# Reworking an antibody interface against YckC

The starting design was an antibody Fv whose loops sat across a patch of loop, strand and helix on YckC, a putative RDD family membrane protein from Planococcus. All structures and binding effects described here were computed, not measured.

Target sequence, possibly one domain of the protein: MNELTKKRLKAMLIDMAVSSAVSAALEPLVKKKVKTGFVPNVIMPSVVLWGLEAAEIGLAGQTLGQKAMGIKIVTADGGKPTTAQLLKRAMHRDSLSSMSYLKDRKSFEGNGGAVFPHDRYAGTLVKKL

Starting design: VH: QVQLVQSGAEVKKPGESVKVSCKASGYTFTDYTMHWVRQAPGQGLEWMGWIDVGLGVTQYNEKFKGRVTITADKSTSTAYMELSSLRSEDTAVYYCARPSYGLRYWGQGTTVTVSS VL: DIQMTQSPSSLSASVGDRVTITCKASQNIDDRLAWYQQKPGKAPKLLISSASTLQSGVPSRFSGSGSGTDFTLTISSLQPEDFATYFCQQYYGLSPTFGQGTKVEIK

A model of the two together, with the target as the first chain:
């Protein structure tokens, strides 16, 4: 596993930990408002994770995990992705990319770890700073 | 301030290769991608590929079917584009360009002529 | 790949005319659209980025509009120096693509 892929995974783990803490803090409020377990246990954690990513990148250019690992998501022109690109990226990562990894690990780590399947889908790449 | 200076015109025969250089100055070379775009006589612009200089990561136009290779030398701030197995239809002006919300800075162009 | 279709392929206009060039993307590209001007023997010049953002040093008679798939470059009052070929280009995906170009000629 190459160095950039290691940094991306570590950044994702940090971001998942942050997202989990936020979700846990919000859980009592959501369960008061919503009676079924599907929304607070499935939908809300995904919304929190994707929302935090989009907000952190939109406001600061990096998530907390990305800053800690010295990496950044950019477009091919080196600019900041749009919110739509970030949401498409996140949805693909958390659904289709997990299955792609199980089926073809070699394709997943292509381009030195700069372009994962969700990056190709969204038109982004990850750059080491 | 930002300048991209390309190597001189080249005349080649079919089947040969050409390697065009693009020397960058006025910015941190490793912070940006470098794009290559060509234009055949009387034709439009055709994107060939880019390299992220800092990472060495490339993306290519599928049209060239692996005939194009883009590289960069960080120590000389120079990007290169090599096109192999040349054909007469590869006769064109080849540009390097650096993006900044679109391709903002362009080299002067390098004319490559492929003839028997 | 995202295909960019410009229309018209060419047009003839007089100084002072309002000129409109359109560019259609084969899929949504948000606002990731640039417009370039190219004169014979010269490299292209970036006029507009992000669909509507006018670049420094570009005259205010140039404007861009649109998002999604349909984009327009407008020259409000054509000047002698505006006779050139114009290209749109998407930079939404990892593989940028250009429109085929629109040649603006003297009538």
């Amino acid at each position: 596993m190459n160095e950039l892929t290691k940094k991306r995974l570590k950044a994702m783990l940090i971001d998942m930990a942050v997202s989990s803490a936020v979700s846990a803090a919000l859980e009592p409020l959501v369960k008061k408002k919503v009676k079924t377990g599907f929304v607070p246990n499935v939908i809300m954690p995904s919304v929190v994770l994707w929302g935090l990513e989009a907000a952190e990148i939109g406001l600061a250019g990096q998530t907390l995990g990305q800053k800690a690992m010295g990496i950044k998501i950019v477009t091919a022109d080196g600019g900041k992705p749009t919110t739509a690109q970030l949401l498409k990226r996140a949805m693909h990562r958390d659904s289709l990319s997990s299955m792609s990894y199980l089926k073809d690990r070699k394709s997943f780590e292509g381009n030195g770890g700069a372009v994962f399947p969700h990056d190709r889908y969204a038109g982004t790449l990850v750059k080491k700073l | 301030q930002v300048q991209l200076v390309q190597s001189g015109a080249e005349v080649k025969k079919p089947g040969e290769s050409v390697k065009v250089s693009c020397k960058a100055s006025g910015y941190t070379f490793t912070d940006y991608t470098m794009h290559w775009v060509r234009q055949a006589p009387g034709q439009g612009l055709e994107w060939m590929g880019w390299i992220d200089v800092g990472l060495g990561v490339t993306q290519y136009n599928e049209k060239f079917k692996g005939r194009v290779t883009i590289t960069a030398d960080k120590s000389t701030s120079t990007a290169y584009m090599e096109l192999s197995s040349l054909r007469s239809e590869d006769t064109a002006v080849y540009y390097c360009a650096r993006p900044s919300y679109g391709l903002r800075y362009w080299g002067q162009g390098t004319t490559v002529t492929v003839s028997s | 790949d995202i295909q960019m279709t410009q229309s018209p392929s060419s047009l003839s206009a007089s100084v002072g005319d309002r000129v409109t060039i359109t560019c259609k993307a084969s899929q949504n590209i948000d606002d990731r659209l640039a417009w370039y001007q190219q004169k014979p023997g010269k490299a292209p010049k970036l006029l507009i980025s992000s669909a509507s953002t006018l670049q420094s040093g570009v005259p205010s008679r140039f404007s861009g509009s649109g998002s999604g798939t349909d984009f327009t470059l407008t020259i409000s009052s054509l000047q002698p120096e505006d006779f050139a070929t114009y290209f749109c280009q998407q930079y939404y995906g990892l593989s940028p693509t250009f429109g085929q170009g629109t040649k603006v000629e003297i009538k």

With each chain numbered sequentially, the target loop carrying Ala76 and Asp77 met heavy-chain Thr33, Trp50, Pro99 and Tyr101, plus light-chain Tyr91. Target Lys127, on a strand, met heavy-chain Asp31, Asp52 and Leu55. The light chain also reached target Lys80, Thr82, Gln85 and the loop around Gly123.

## Heavy-chain Leu55 to Gln

Per the model, binding after heavy-chain Leu55 to Gln moved upward from the starting design. Leucine had simply rested against target Lys127. Glutamine kept that contact and added hydrogen bonds to the backbone of target Val126 and Lys128, suggesting that its amide suited the strand's available polar groups. This candidate became the baseline, the design to build on and beat.

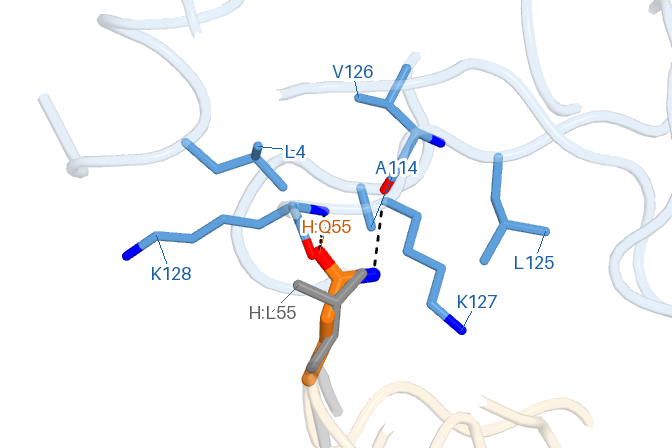
Heavy-chain Leu55 to Gln, with the old side chain gray, the new one orange, and target residues including Val126, Lys127 and Lys128 blue. Each close-up shows one of several predicted models, with close polar atoms joined by dashes; some don't hold up in repeat predictions, and the text doesn't count them.

## Light-chain Asp30 to Leu and Arg32 to Glu

The candidate with light-chain Asp30 to Leu and Arg32 to Glu was predicted to be a far weaker binder than the baseline. Asp30 had hydrogen-bonded to target Thr82, and Arg32 to the backbone of target Lys80. No reliable pose emerged afterward. Losing those polar contacts was a plausible cause, though neither change could be singled out. Both were dropped.

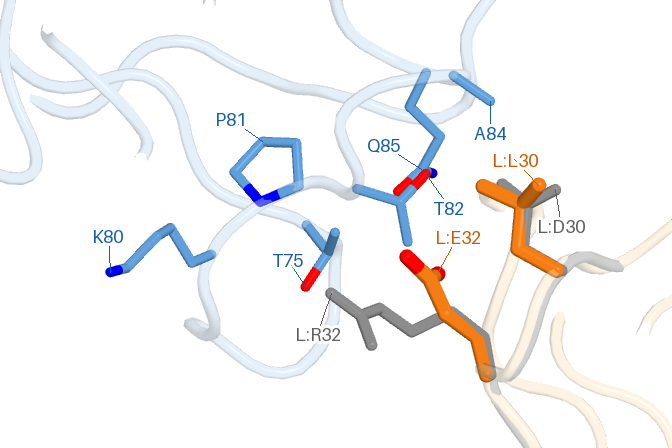
Light-chain Asp30 to Leu and Arg32 to Glu, overlaid on the earlier pose near target Lys80 and Thr82.

## Heavy-chain Asp52 to Tyr and Gln55 to Tyr

Once heavy-chain Asp52 to Tyr and Gln55 to Tyr were in the sequence, predicted affinity was lower. Asp52 only grazed the target in this baseline, whereas Tyr52 lay against target Ala114, Leu125 and Lys127 and hydrogen-bonded to the Lys128 backbone. Tyr55, however, traded glutamine's backbone bonds for contact with target Leu4. That loss may have outweighed the gains, and the baseline stayed.

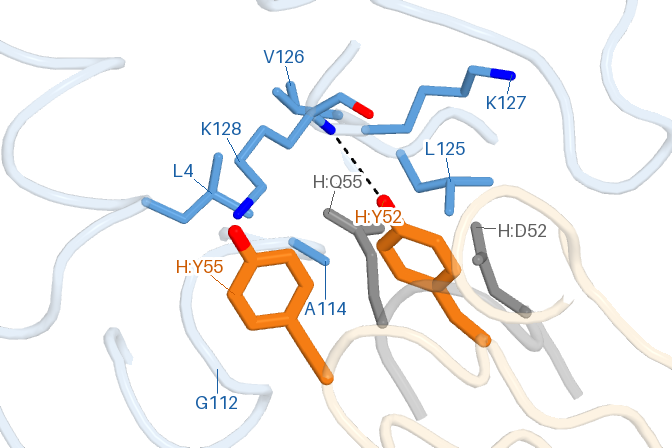
Heavy-chain Asp52 to Tyr and Gln55 to Tyr beside target Leu4, Ala114 and Leu125 through Lys128.

## Heavy-chain Tyr32 to Phe and Gly102 to Asp

With heavy-chain Tyr32 to Phe and Gly102 to Asp, the binder was a weaker predicted hit. Tyr32 had brushed target Lys127, while Phe32 found no lasting contact. Position 102 only skimmed target Asp77 before and after. Repulsion between the aspartates was possible, but such faint contacts did not settle the cause. Neither change was kept.

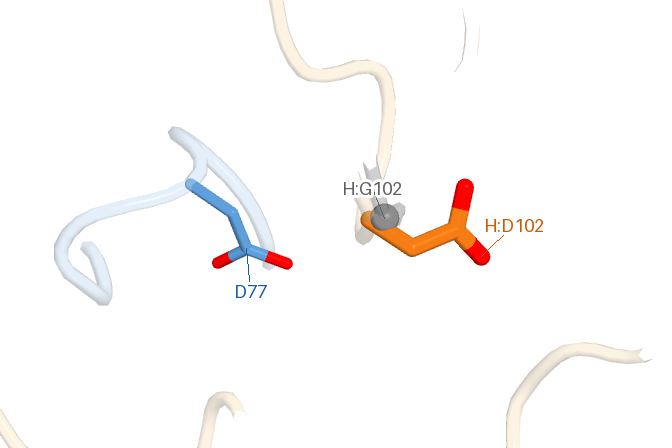
Heavy-chain Gly102 to Asp beside target Asp77.

## Light-chain Tyr92 to Ile

For light-chain Tyr92 to Ile, computed binding held about level. Isoleucine lost the hydrogen bond to target Lys88 but still nestled against target Gln85 and bonded to it through its own backbone. The Lys88 bond therefore seemed dispensable. With no clear gain, the baseline kept tyrosine.

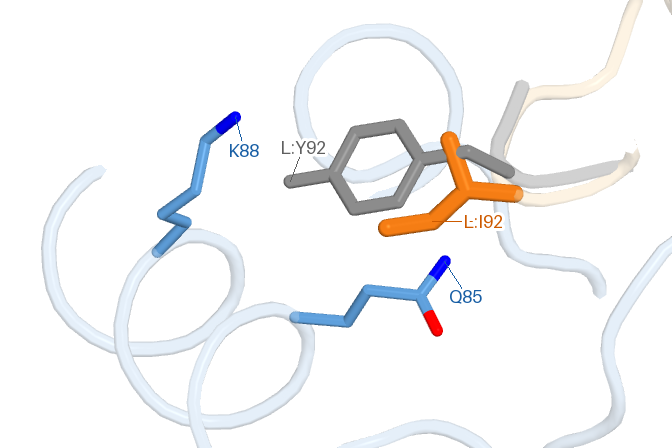
Light-chain Tyr92 to Ile with target Gln85 and Lys88.

## Heavy-chain Thr30 to Arg

After heavy-chain Thr30 to Arg, modelled binding moved neither clearly up nor down. Threonine had scarcely reached target Lys127, and arginine made no consistent contact, so this position probably lay too far out to matter much. The change was not carried forward.

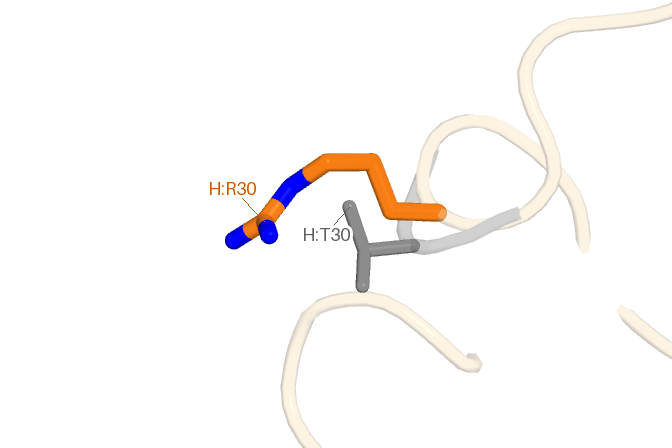
Heavy-chain Thr30 to Arg, with no target residue near enough to draw.

## Heavy-chain Thr58 to Ser and light-chain Leu94 to Ala

The candidate combining heavy-chain Thr58 to Ser and light-chain Leu94 to Ala was a far weaker predicted binder, with no dependable pose. Thr58 had only brushed target Asn111, but Leu94 had pressed against target Gly123 and Thr124. Shrinking the leucine may have removed important packing, although it was never tested alone. Both changes were discarded.

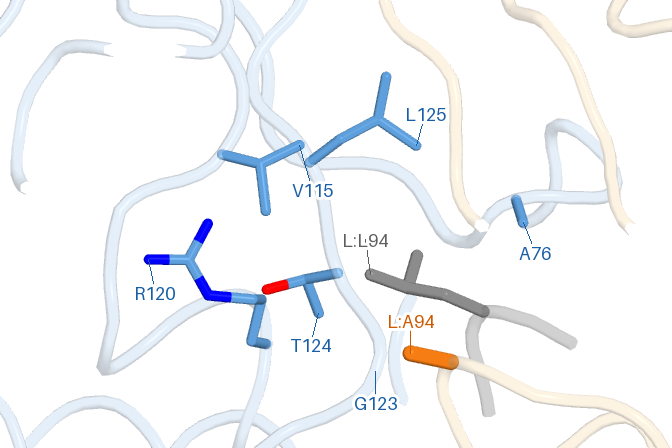
Light-chain Leu94 to Ala near target Val115, Gly123 and Thr124.

## Heavy-chain Gln55 to Phe and light-chain Asp30 to Leu

Once heavy-chain Gln55 to Phe and light-chain Asp30 to Leu were in place, expected affinity was far lower, and the binder could not be placed with confidence. Neither nonpolar side chain could reproduce the old hydrogen bonds, from Gln55 to the target strand and from Asp30 to target Thr82. Either loss could have contributed, and the baseline stood.

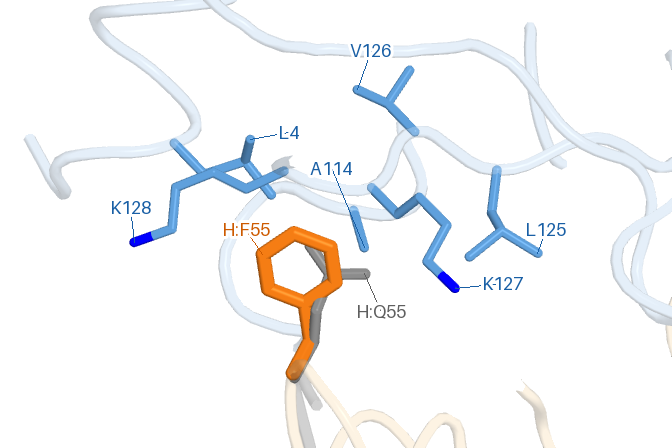
Heavy-chain Gln55 to Phe near target Val126, Lys127 and Lys128.

## Heavy-chain Gln55 to Asp

With heavy-chain Gln55 to Asp, the binder was a far weaker predicted hit, lacking a trustworthy pose. An acid near target Lys127 might look attractive, but glutamine's hydrogen bonds had gone to the backbone of target Val126 and Lys128. Aspartate is shorter and its side chain cannot donate a hydrogen bond, so it may have left an unsatisfied charge beside backbone carbonyls. Glutamine stayed.

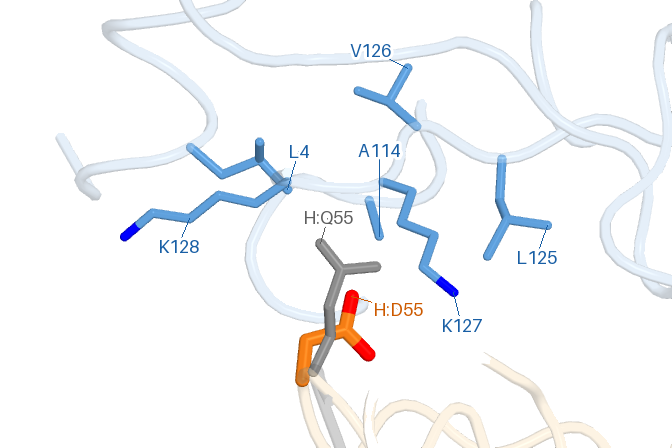
Heavy-chain Gln55 to Asp, overlaid on the earlier pose beside target Val126, Lys127 and Lys128.

## Heavy-chain Thr33 to Ile and Val57 to Thr

For heavy-chain Thr33 to Ile together with Val57 to Thr, computed binding improved. Ile33 replaced a hydrogen bond to the target Ala76 backbone with packing against that residue, and heavy-chain His35 now bonded to that backbone instead. Thr57 retained valine's contacts with target Asn111 and Ala114, while heavy-chain Asp31 lost its backbone bond to target Lys127. Covering the alanine while keeping its backbone paired may have helped, but neither change was isolated. Both entered the baseline.

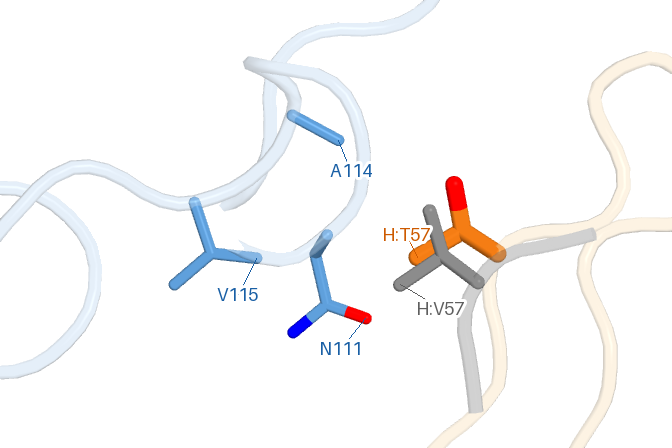
Heavy-chain Val57 to Thr with target Asn111, Ala114 and Val115.

## Heavy-chain Asp52 to Leu and light-chain Tyr92 to Ile

Per the model, binding after heavy-chain Asp52 to Leu and light-chain Tyr92 to Ile moved sharply upward. Asp52 formed a salt bridge with target Lys127 in this baseline, and leucine leaned against that lysine instead. Ile92 again kept target Gln85 and gave up Lys88. Elsewhere, the backbones of heavy-chain Asp31 and Gly102 gained hydrogen bonds to target Lys127 and Asp77, respectively.

Since Ile92 alone had been neutral on an earlier baseline, Leu52 was the likelier driver. Lysine has a long hydrocarbon stem, which leucine could cover without the cost of stripping water from an aspartate. Both changes were carried forward.

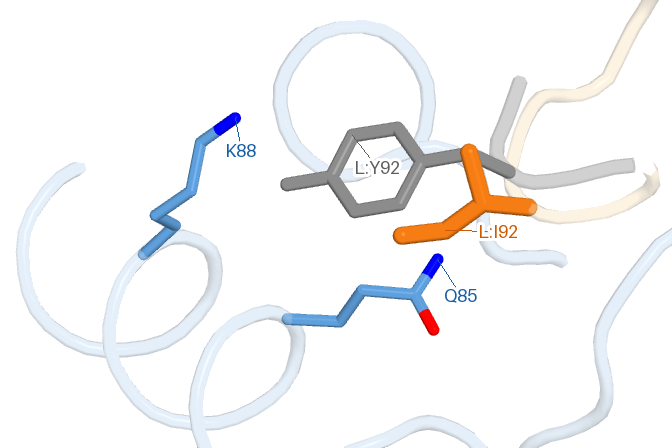
Light-chain Tyr92 to Ile beside target Gln85 and Lys88.

## Light-chain Arg32 to Leu

The light-chain Arg32 to Leu candidate was predicted to be a weaker binder than the baseline. Leucine still touched target Thr82 but could not supply arginine's hydrogen bond to the target Lys80 backbone, which may have been part of the cost. Arginine was retained.

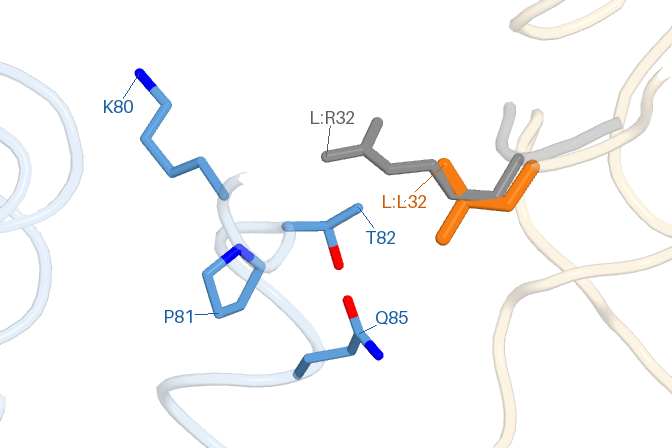
Light-chain Arg32 to Leu near target Lys80, Pro81 and Thr82.

## Light-chain Gly93 to His

Once light-chain Gly93 to His was introduced, predicted affinity was lower. Both residues merely grazed target Ala76 and Gly123. Light-chain Leu94 gained contact with target Val115, but heavy-chain Thr57 lost target Asn111, and heavy-chain Tyr101 and Gly102 lost their backbone bonds to target Asp77. Replacing the flexible glycine may have shifted how the antibody sat. The change was dropped.

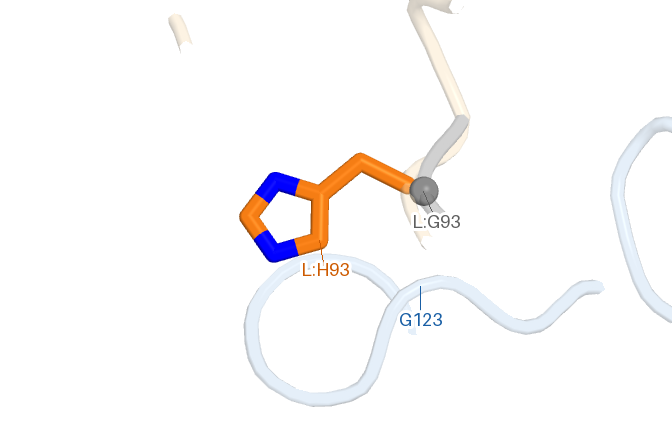
Light-chain Gly93 to His beside target Gly123.

## Light-chain Arg32 to Tyr

For light-chain Arg32 to Tyr, computed binding worsened. Tyrosine preserved both the hydrogen bond to the target Lys80 backbone and the packing against Thr82. Yet light-chain Asp30 lost its bond to target Thr82, and heavy-chain Thr57 lost contact with target Asn111. Arginine apparently offered more than a hydrogen bond, perhaps using its charge to position Asp30. The baseline was unchanged.

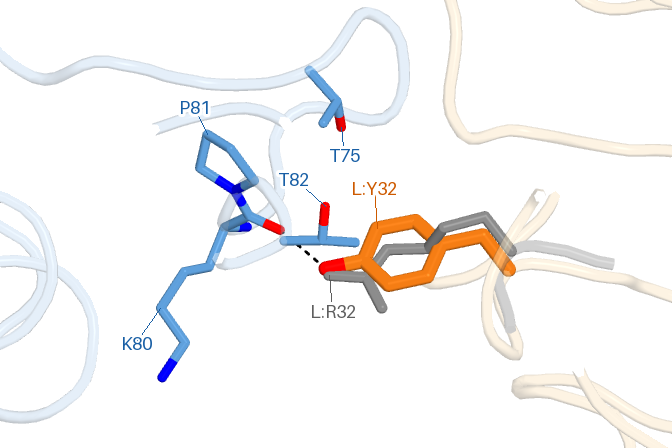
Light-chain Arg32 to Tyr near target Thr75, Lys80 and Thr82.

## The final design

The best design combined heavy-chain Thr33 to Ile, Asp52 to Leu, Leu55 to Gln and Val57 to Thr with light-chain Tyr92 to Ile. It was predicted to bind far better than the start, with a confidently modelled interface.

Final design: VH: QVQLVQSGAEVKKPGESVKVSCKASGYTFTDYIMHWVRQAPGQGLEWMGWILVGQGTTQYNEKFKGRVTITADKSTSTAYMELSSLRSEDTAVYYCARPSYGLRYWGQGTTVTVSS VL: DIQMTQSPSSLSASVGDRVTITCKASQNIDDRLAWYQQKPGKAPKLLISSASTLQSGVPSRFSGSGSGTDFTLTISSLQPEDFATYFCQQYIGLSPTFGQGTKVEIK

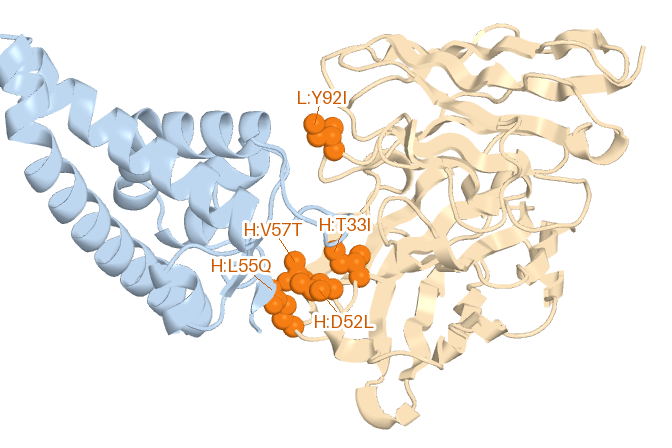
The whole final complex, with the target pale blue, the binder pale orange and the changed side chains as orange spheres.

## What this target wants

Along the target's Lys127 strand, the predictions favored an amide at heavy-chain 55 to pair with the backbone and, probably, an aliphatic side chain at heavy-chain 52 to cover the lysine. Around target Ala76 and Asp77, the favored design used packing from heavy-chain Ile33 and Trp50, with hydrogen bonds from heavy-chain His35 and the Tyr101 and Gly102 backbones. Support for Ile33 came only in combination with heavy-chain Thr57.

On the light chain, the predictions favored keeping Arg32 and Gly93, while position 92 accepted tyrosine or isoleucine. Aspartate at heavy-chain 55 was strongly disfavored. Paired changes also argued, less directly, against aromatics there, an acid at heavy-chain 102, leucine in place of light-chain Asp30, and trimming light-chain Leu94.